Scientist: The target is an ArsR/SmtB family transcription factor from Microbacteriaceae: MERSILVDSTATPAITPEDADVARAVRVLALLAEPTRFRIILATQYGPMSVNHLADIVERSPAAVSQHLAKLRAAGLVRRESHGNQAFYSAVDEHAIAIAHAVAMQAEHHADGTSSQHHAGENPT

The starting minibinder is: MSREERMRLLIRIMEVLVRAVIKAARRVMENGGSEEDVEILEINARSLPNVARYTIRELEKLEQ

Predicted complex (target, then binder):
């Protein structure tokens, strides 16, 4: 077979399936690249949230939030459960949550580094 | 997202959940404790301790 993997393929099969993992990671990043969906993931990590509560938290219409939730649900990033006549959503992908946190810290672009000198060390009070 | 922005988000979530719990509790009283109304109260109350716990953990990081 000409598919000999020169990298330690017999010891770590994770290398071979890494292409599927990369494709999923890229898809998750693309979904989180929208600010409202990003905040929805962060807001739903603590437990189920209704559409109306999410709309209040992210300051968007319930219709817009529902559309974002549909995209997140289709990608397996949130779960929907019904209680009474209300739909509740929870973030269910621990990797997406971890990515959102890491990206939030990294995506405070380099301007935060320069602005921190402006206010952190110069306010005597 | 800075720590300050995360804390502001956590406080907003707590505010929304507290209002939701109070509203649900009022409906339980008004409707005689129907199973649906109690379920809504319970699910809204479920998330609040988690948000509060995470908020406390963020505050503890300021103490180093």
């Amino acid at each position: 077979m000409e598919r000999s993997i020169l990298v330690d393929s017999t010891a770590t099969p994770a290398i071979t399936p890494e292409d599927a993992d990369v494709a999923r990671a890229v898809r998750v990043l693309a979904l989180l690249a929208e600010p409202t969906r990003f905040r929805i993931i962060l807001a739903t990590q603590y437990g189920p949230m209704s559409v109306n509560h999410l709309a209040d938290i992210v300051e968007r219409s319930p219709a817009a939030v529902s559309q974002h939730l549909a995209k997140l649900r289709a990608a397996g990033l949130v779960r929907r459960e019904s209680h009474g006549n209300q739909a509740f959503y929870s973030a269910v992908d621990e990797h997406a949550i971890a990515i959102a946190h890491a990206v939030a810290m990294q995506a405070e672009h380099h301007a935060d580094g320069t602005s921190s000198q402006h206010h952190a060390g110069e306010n005597p009070t | 997202m800075s720590r300050e922005e995360r804390m502001r988000l956590l406080i907003r979530i707590m505010e929304v959940l507290v209002r939701a719990v109070i509203k649900a509790a009022r409906r339980v009283m008004e409707n005689g404790g129907s199973e649906e109304d109690v379920e809504i109260l319970e699910i809204n109350a479920r998330s609040l301790p988690n948000v509060a716990r995470y908020t406390i953990r963020e505050l503890e990081k300021l103490e180093q």

Every structure and binding outcome here comes from computation, not measurement.

The first design is L10→E/E39→A/R46→M. Binder L10 rests against target Y46, E39 hydrogen-bonds to target H83, and R46 grazes target P48 and E81. Does it retain, exceed or fall short of the starting binding?

Colleague: It is predicted to fall short, so the start remains the incumbent. E10 hydrogen-bonds to target Y46, but A39 and M46 make no lasting contact. Losing the H83 bond or partly burying a charge may be responsible.

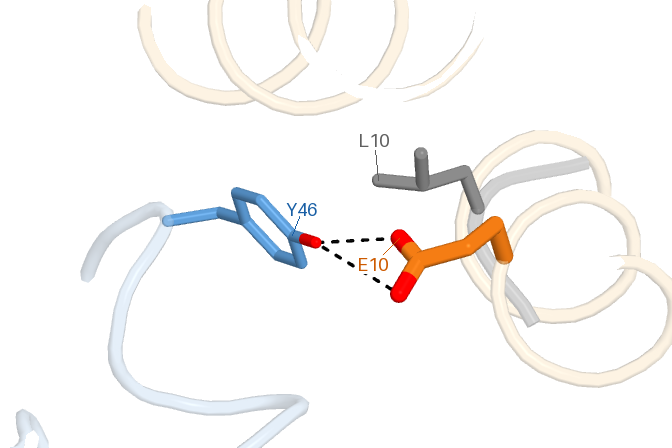
Binder L10→E beside target Y46, with the old side chain gray, the new orange and the target blue. Throughout, dashed lines are the polar contacts of just the one model drawn; the text follows the consensus of the predictions, so the two can differ.

Scientist: Binder Y54, on helix 2, lies against target Y46. Is binding diminished with Y54→D?

Colleague: No, predicted binding is enhanced, making this the incumbent. Aspartate keeps the contact and adds a hydrogen bond to target Y46, whose hydroxyl probably suits a carboxylate partner.

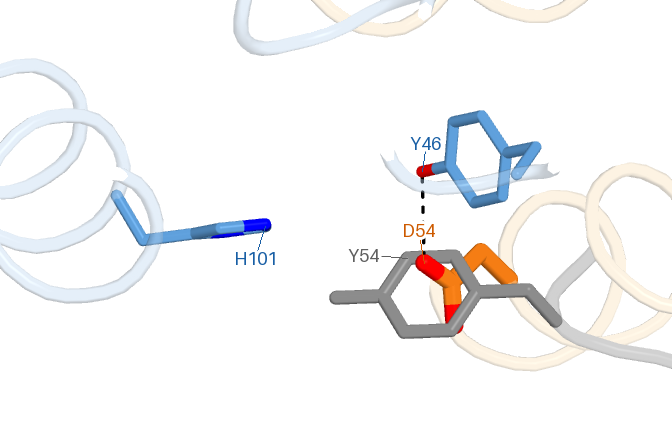
Binder Y54→D with target Y46 and H101.

Scientist: On helix 1, R6 brushes target L42, Y46 and H101, M7 has no steady partner, and R12 touches target I57 and hydrogen-bonds to D56's backbone. Is it fair to say R6→Y/M7→H/R12→K outperforms the incumbent?

Colleague: In the predictions it does, and all three carry forward. Y6 meets target A104, K12 forms a salt bridge with target D56, and H7 stays unengaged. Either interaction could help, but neither is isolated.

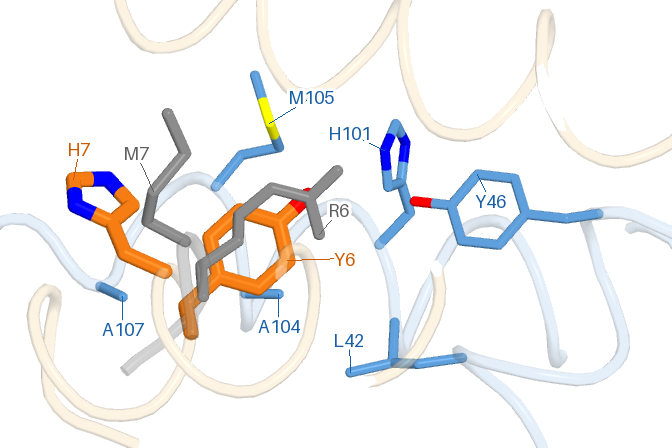
Binder R6→Y/M7→H with target L42, Y46, H101 and A104.

Scientist: Binder I11 lacks a steady contact, S47 hydrogen-bonds to target Y46's backbone, and D54 to target Y46 and H101. Would I11→L/S47→A/D54→Y hurt binding?

Colleague: Yes, it's predicted to hurt badly, so the incumbent stays. L11 remains unengaged and A47 touches target Y46. Y54 bonds to target H101 but not Y46. Undoing the aspartate plausibly contributes, though three things change together.

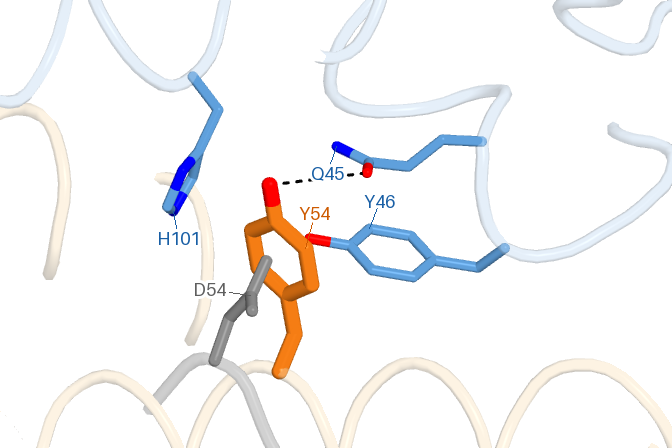
Binder D54→Y with target Q45, Y46 and H101.

Scientist: Binder R3 touches target E108 and shares a backbone hydrogen bond with A107, while binder S47 and K61 bond to the backbones of target Y46 and M105, respectively. Does R3→L/S47→A/K61→R weaken binding?

Colleague: No, predicted binding looks unaffected, and the incumbent stands. L3 and R61 lean on target E108 and M105, while A47 makes only glancing contact. Those hydrogen bonds seem dispensable, as does binder K12's salt bridge, which also disappears.

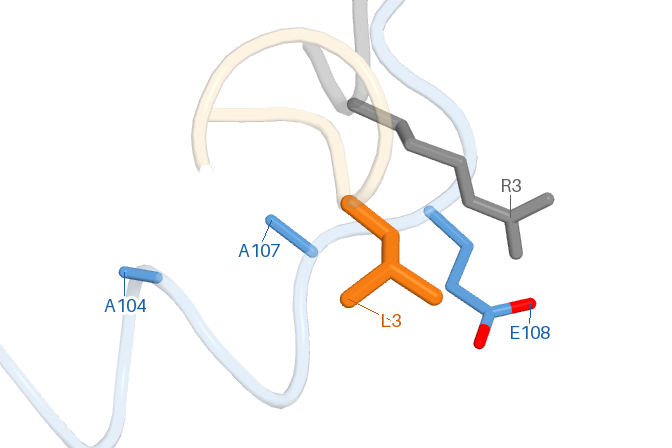
Binder R3→L with target A104, A107 and E108.

Scientist: Binder S2, in the opening loop, skims target A107 and H109, and K12 lies against target D56 and I57. Could S2→L/K12→G weaken the interaction?

Colleague: Yes, it is expected to weaken it greatly, and neither is kept. L2 hardly reaches the target, and G12 only grazes target I57. Glycine may cost both packing and helix stability, although its effect isn't isolated.

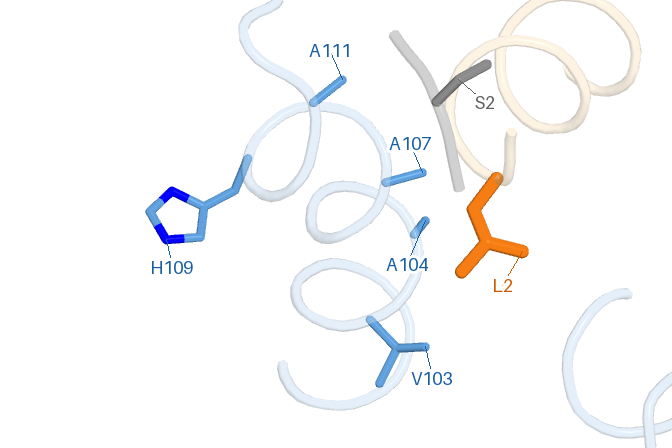
Binder S2→L with target A104, A107 and H109.

Scientist: Binder D54 hydrogen-bonds to target Y46 and H101. Does D54→E retain, exceed or fall short of the incumbent's binding?

Colleague: It falls short in the predictions, so aspartate stays. E54 still touches target Y46 but loses both bonds. The charge is unchanged, so the extra methylene probably misplaces the carboxylate.

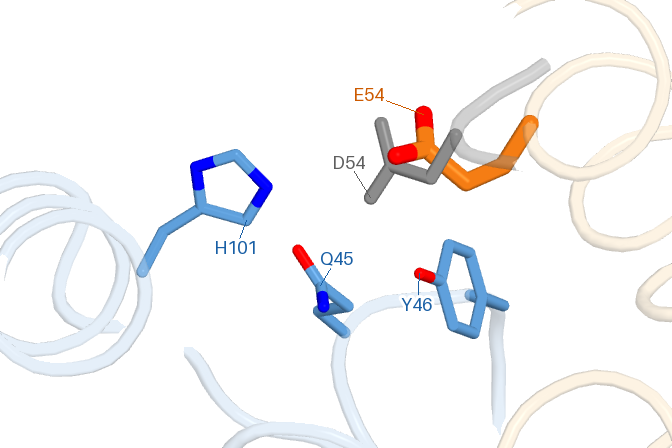
Binder D54→E with target Q45, Y46 and H101.

Scientist: Binder K12 and V16 both contact target D56 and I57, and V16 also meets target H53. Is binding diminished with K12→Y/V16→I?

Colleague: Yes, predicted binding is sharply diminished, and the pair is dropped. No reliable bound arrangement emerges, so contacts can't explain it. Crowding by two bulkier side chains is one possibility.

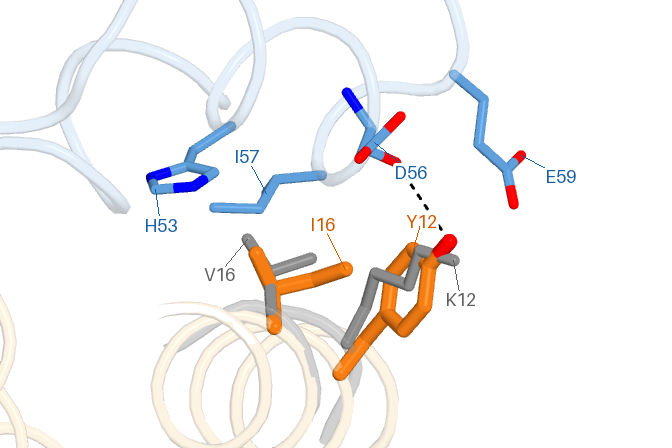
Binder K12→Y/V16→I with target H53, D56, I57 and E59.

Scientist: Binder Y6 sits against target A104. Would you say Y6→W outperforms the incumbent?

Colleague: No, computed performance is on par, and tyrosine stays. W6 settles against target L42 instead, perhaps trading one hydrophobic contact for another. Binder D54 loses its bond to target H101 without apparent cost.

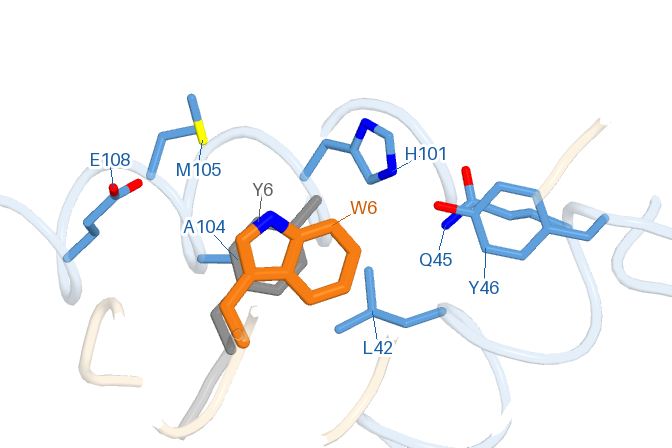
Binder Y6→W with target L42, Y46, H101 and A104.

Scientist: Binder L17, on helix 1, nestles against target M49. Would L17→Y hurt binding?

Colleague: Yes, it's predicted to hurt severely, so leucine remains. Y17 keeps that contact, reaches target Y46 and bonds to G47's backbone, but binder N50 and D54 each lose a hydrogen bond. The large ring may disturb the surrounding fit.

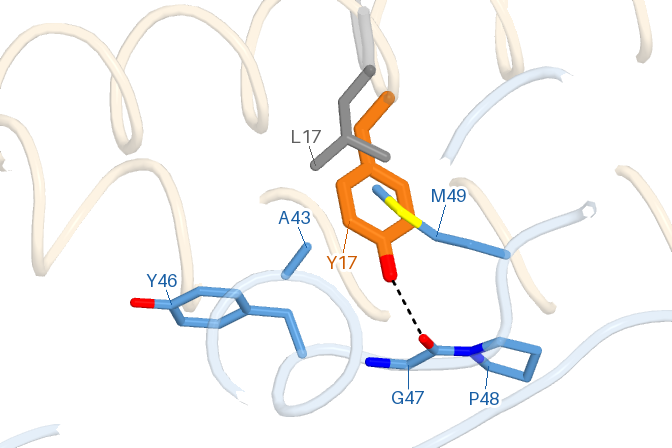
Binder L17→Y with target Y46, G47 and M49.

Scientist: On helix 2, N50 touches target Y46 and hydrogen-bonds to its backbone. Does N50→K weaken binding?

Colleague: No, modelled binding looks unchanged, and the incumbent holds. K50 loses the bond but still lies along target Y46, suggesting that packing is enough here.

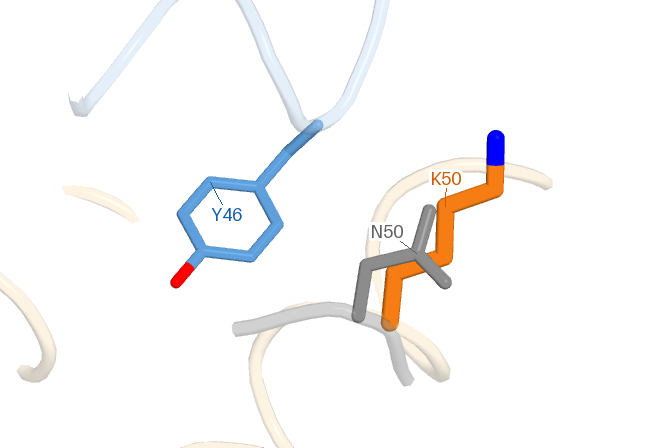
Binder N50→K with target Y46.

Scientist: Binder L9 contacts target R39 and L42, L10 meets target Y46, and K12 spans target D56 and I57. Could L9→H/L10→V/K12→R weaken the interaction?

Colleague: Yes, a large loss is predicted, and none is kept. The binder shifts: H9 adds a bond to target R39's backbone, V10 scarcely reaches target Y46, and R12 pairs with target E59. Earlier incumbents carry R12, so losing the leucines' hydrophobic packing seems the likelier cause.

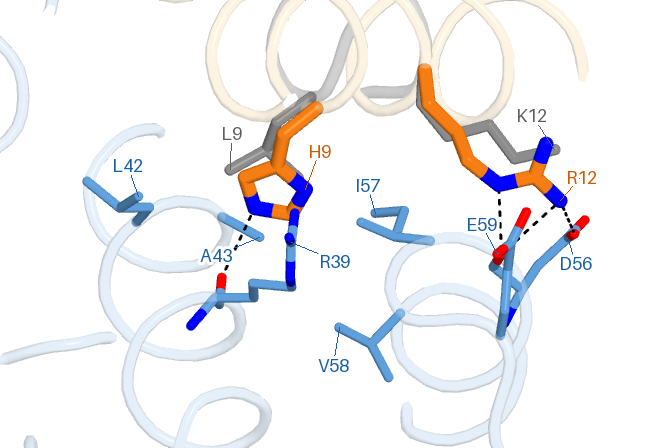
Binder L9→H/K12→R with target R39, L42, D56 and E59.

Scientist: Binder L17 rests on target M49, and E36 on target G84. Is it fair to say L17→H/E36→A outperforms the incumbent?

Colleague: No, it is predicted to underperform by far and is discarded. H17 still meets target M49, while A36 nearly loses target G84. A polar ring may suit methionine poorly, though either replacement could be responsible.

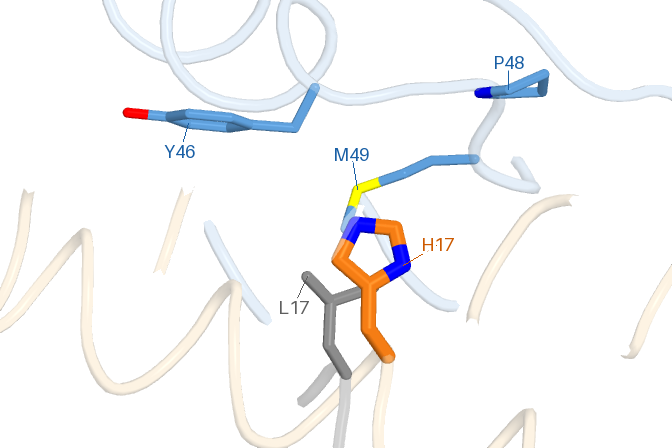
Binder L17→H with target Y46, P48 and M49.

Scientist: On helix 2, N44 just brushes target H53, and S47 bonds to target Y46's backbone. Would N44→H/S47→A hurt binding?

Colleague: No, it's predicted to help, and this becomes the incumbent. H44 leans on target F88, and A47 on target Y46. Earlier designs containing A47 show no gain, which hints at the new contact between rings, but nothing separates the two.

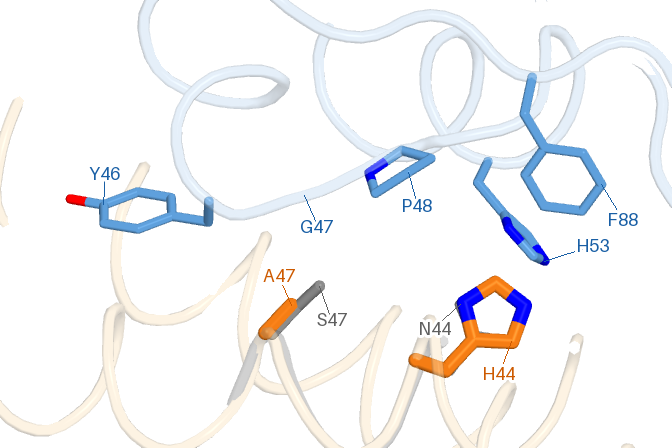
Binder N44→H/S47→A with target Y46, H53 and F88.

Scientist: Binder E58, late in helix 2, grazes target M105. Does E58→K weaken binding?

Colleague: Yes, in the predictions it does, so glutamate stays. K58 finds no steady partner, and the contacts don't explain the loss.

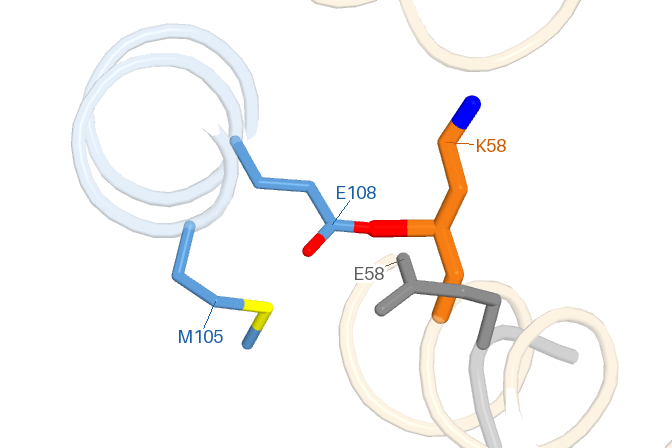
Binder E58→K with target M105 and E108.

Scientist: Binder R3 now forms a salt bridge with target E108, while S34, in the loop between the binder's helices, has no lasting contact. Could R3→L/S34→D weaken the interaction?

Colleague: That's unlikely, as predicted binding stays similar, and the incumbent remains. L3 only skims target A107 and D34 is unengaged, so this peripheral salt bridge probably adds little.

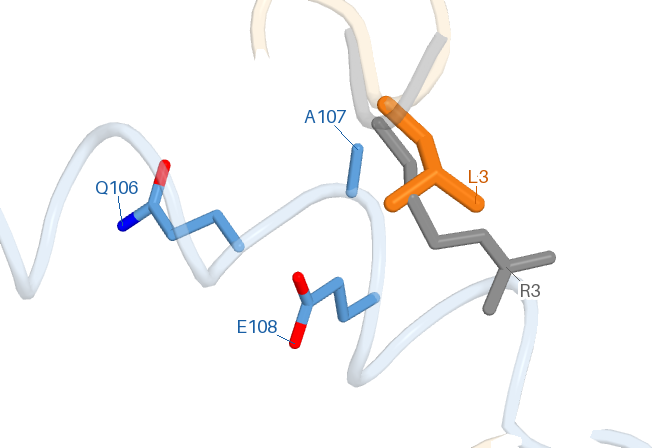
Binder R3→L with target Q106, A107 and E108.

Scientist: Which design is best overall?

Colleague: The incumbent, R6→Y/M7→H/R12→K/N44→H/S47→A/Y54→D, has a confidently modelled interface and is predicted to bind far better than the start: MSREEYHRLLIKIMEVLVRAVIKAARRVMENGGSEEDVEILEIHARALPNVARDTIRELEKLEQ

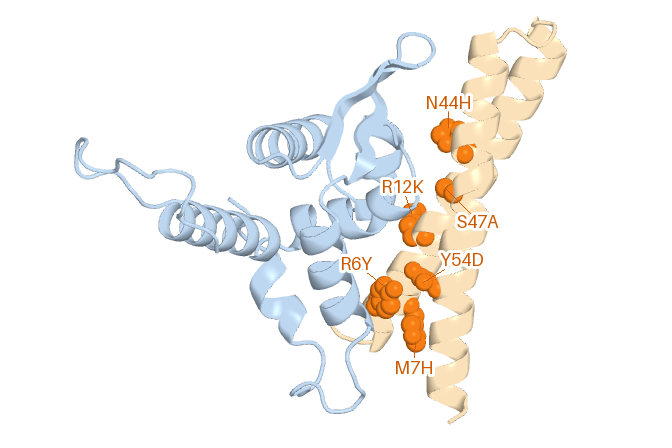
The final complex, with the target pale blue, the binder pale orange and the changed side chains as orange spheres.

Scientist: What does this target want from a binder?

Colleague: The predictions favor surrounding target Y46 with nonpolar binder residues L10, I13, A47 and V51, plus a hydrogen-bonding aspartate at 54 rather than glutamate or tyrosine. That aspartate is the only gain traced to a single replacement.

On helix 1, they favor L9 against target R39 and L42, L17 against target M49, and K12 and V16 against target D56 and I57. Position 6 accepts tyrosine or tryptophan. On helix 2, the favored design covers target H83 and F88 with polar E39, hydrophobic I40 and I43, and the ring of H44.

They argue against tyrosine at binder position 17 and lysine at 58. Less certainly, since these come from combined replacements, they disfavor histidine at 17, glycine or tyrosine at 12, and giving up the leucines at 9 and 10. An added hydrogen bond seems not to repay a disturbed hydrophobic fit.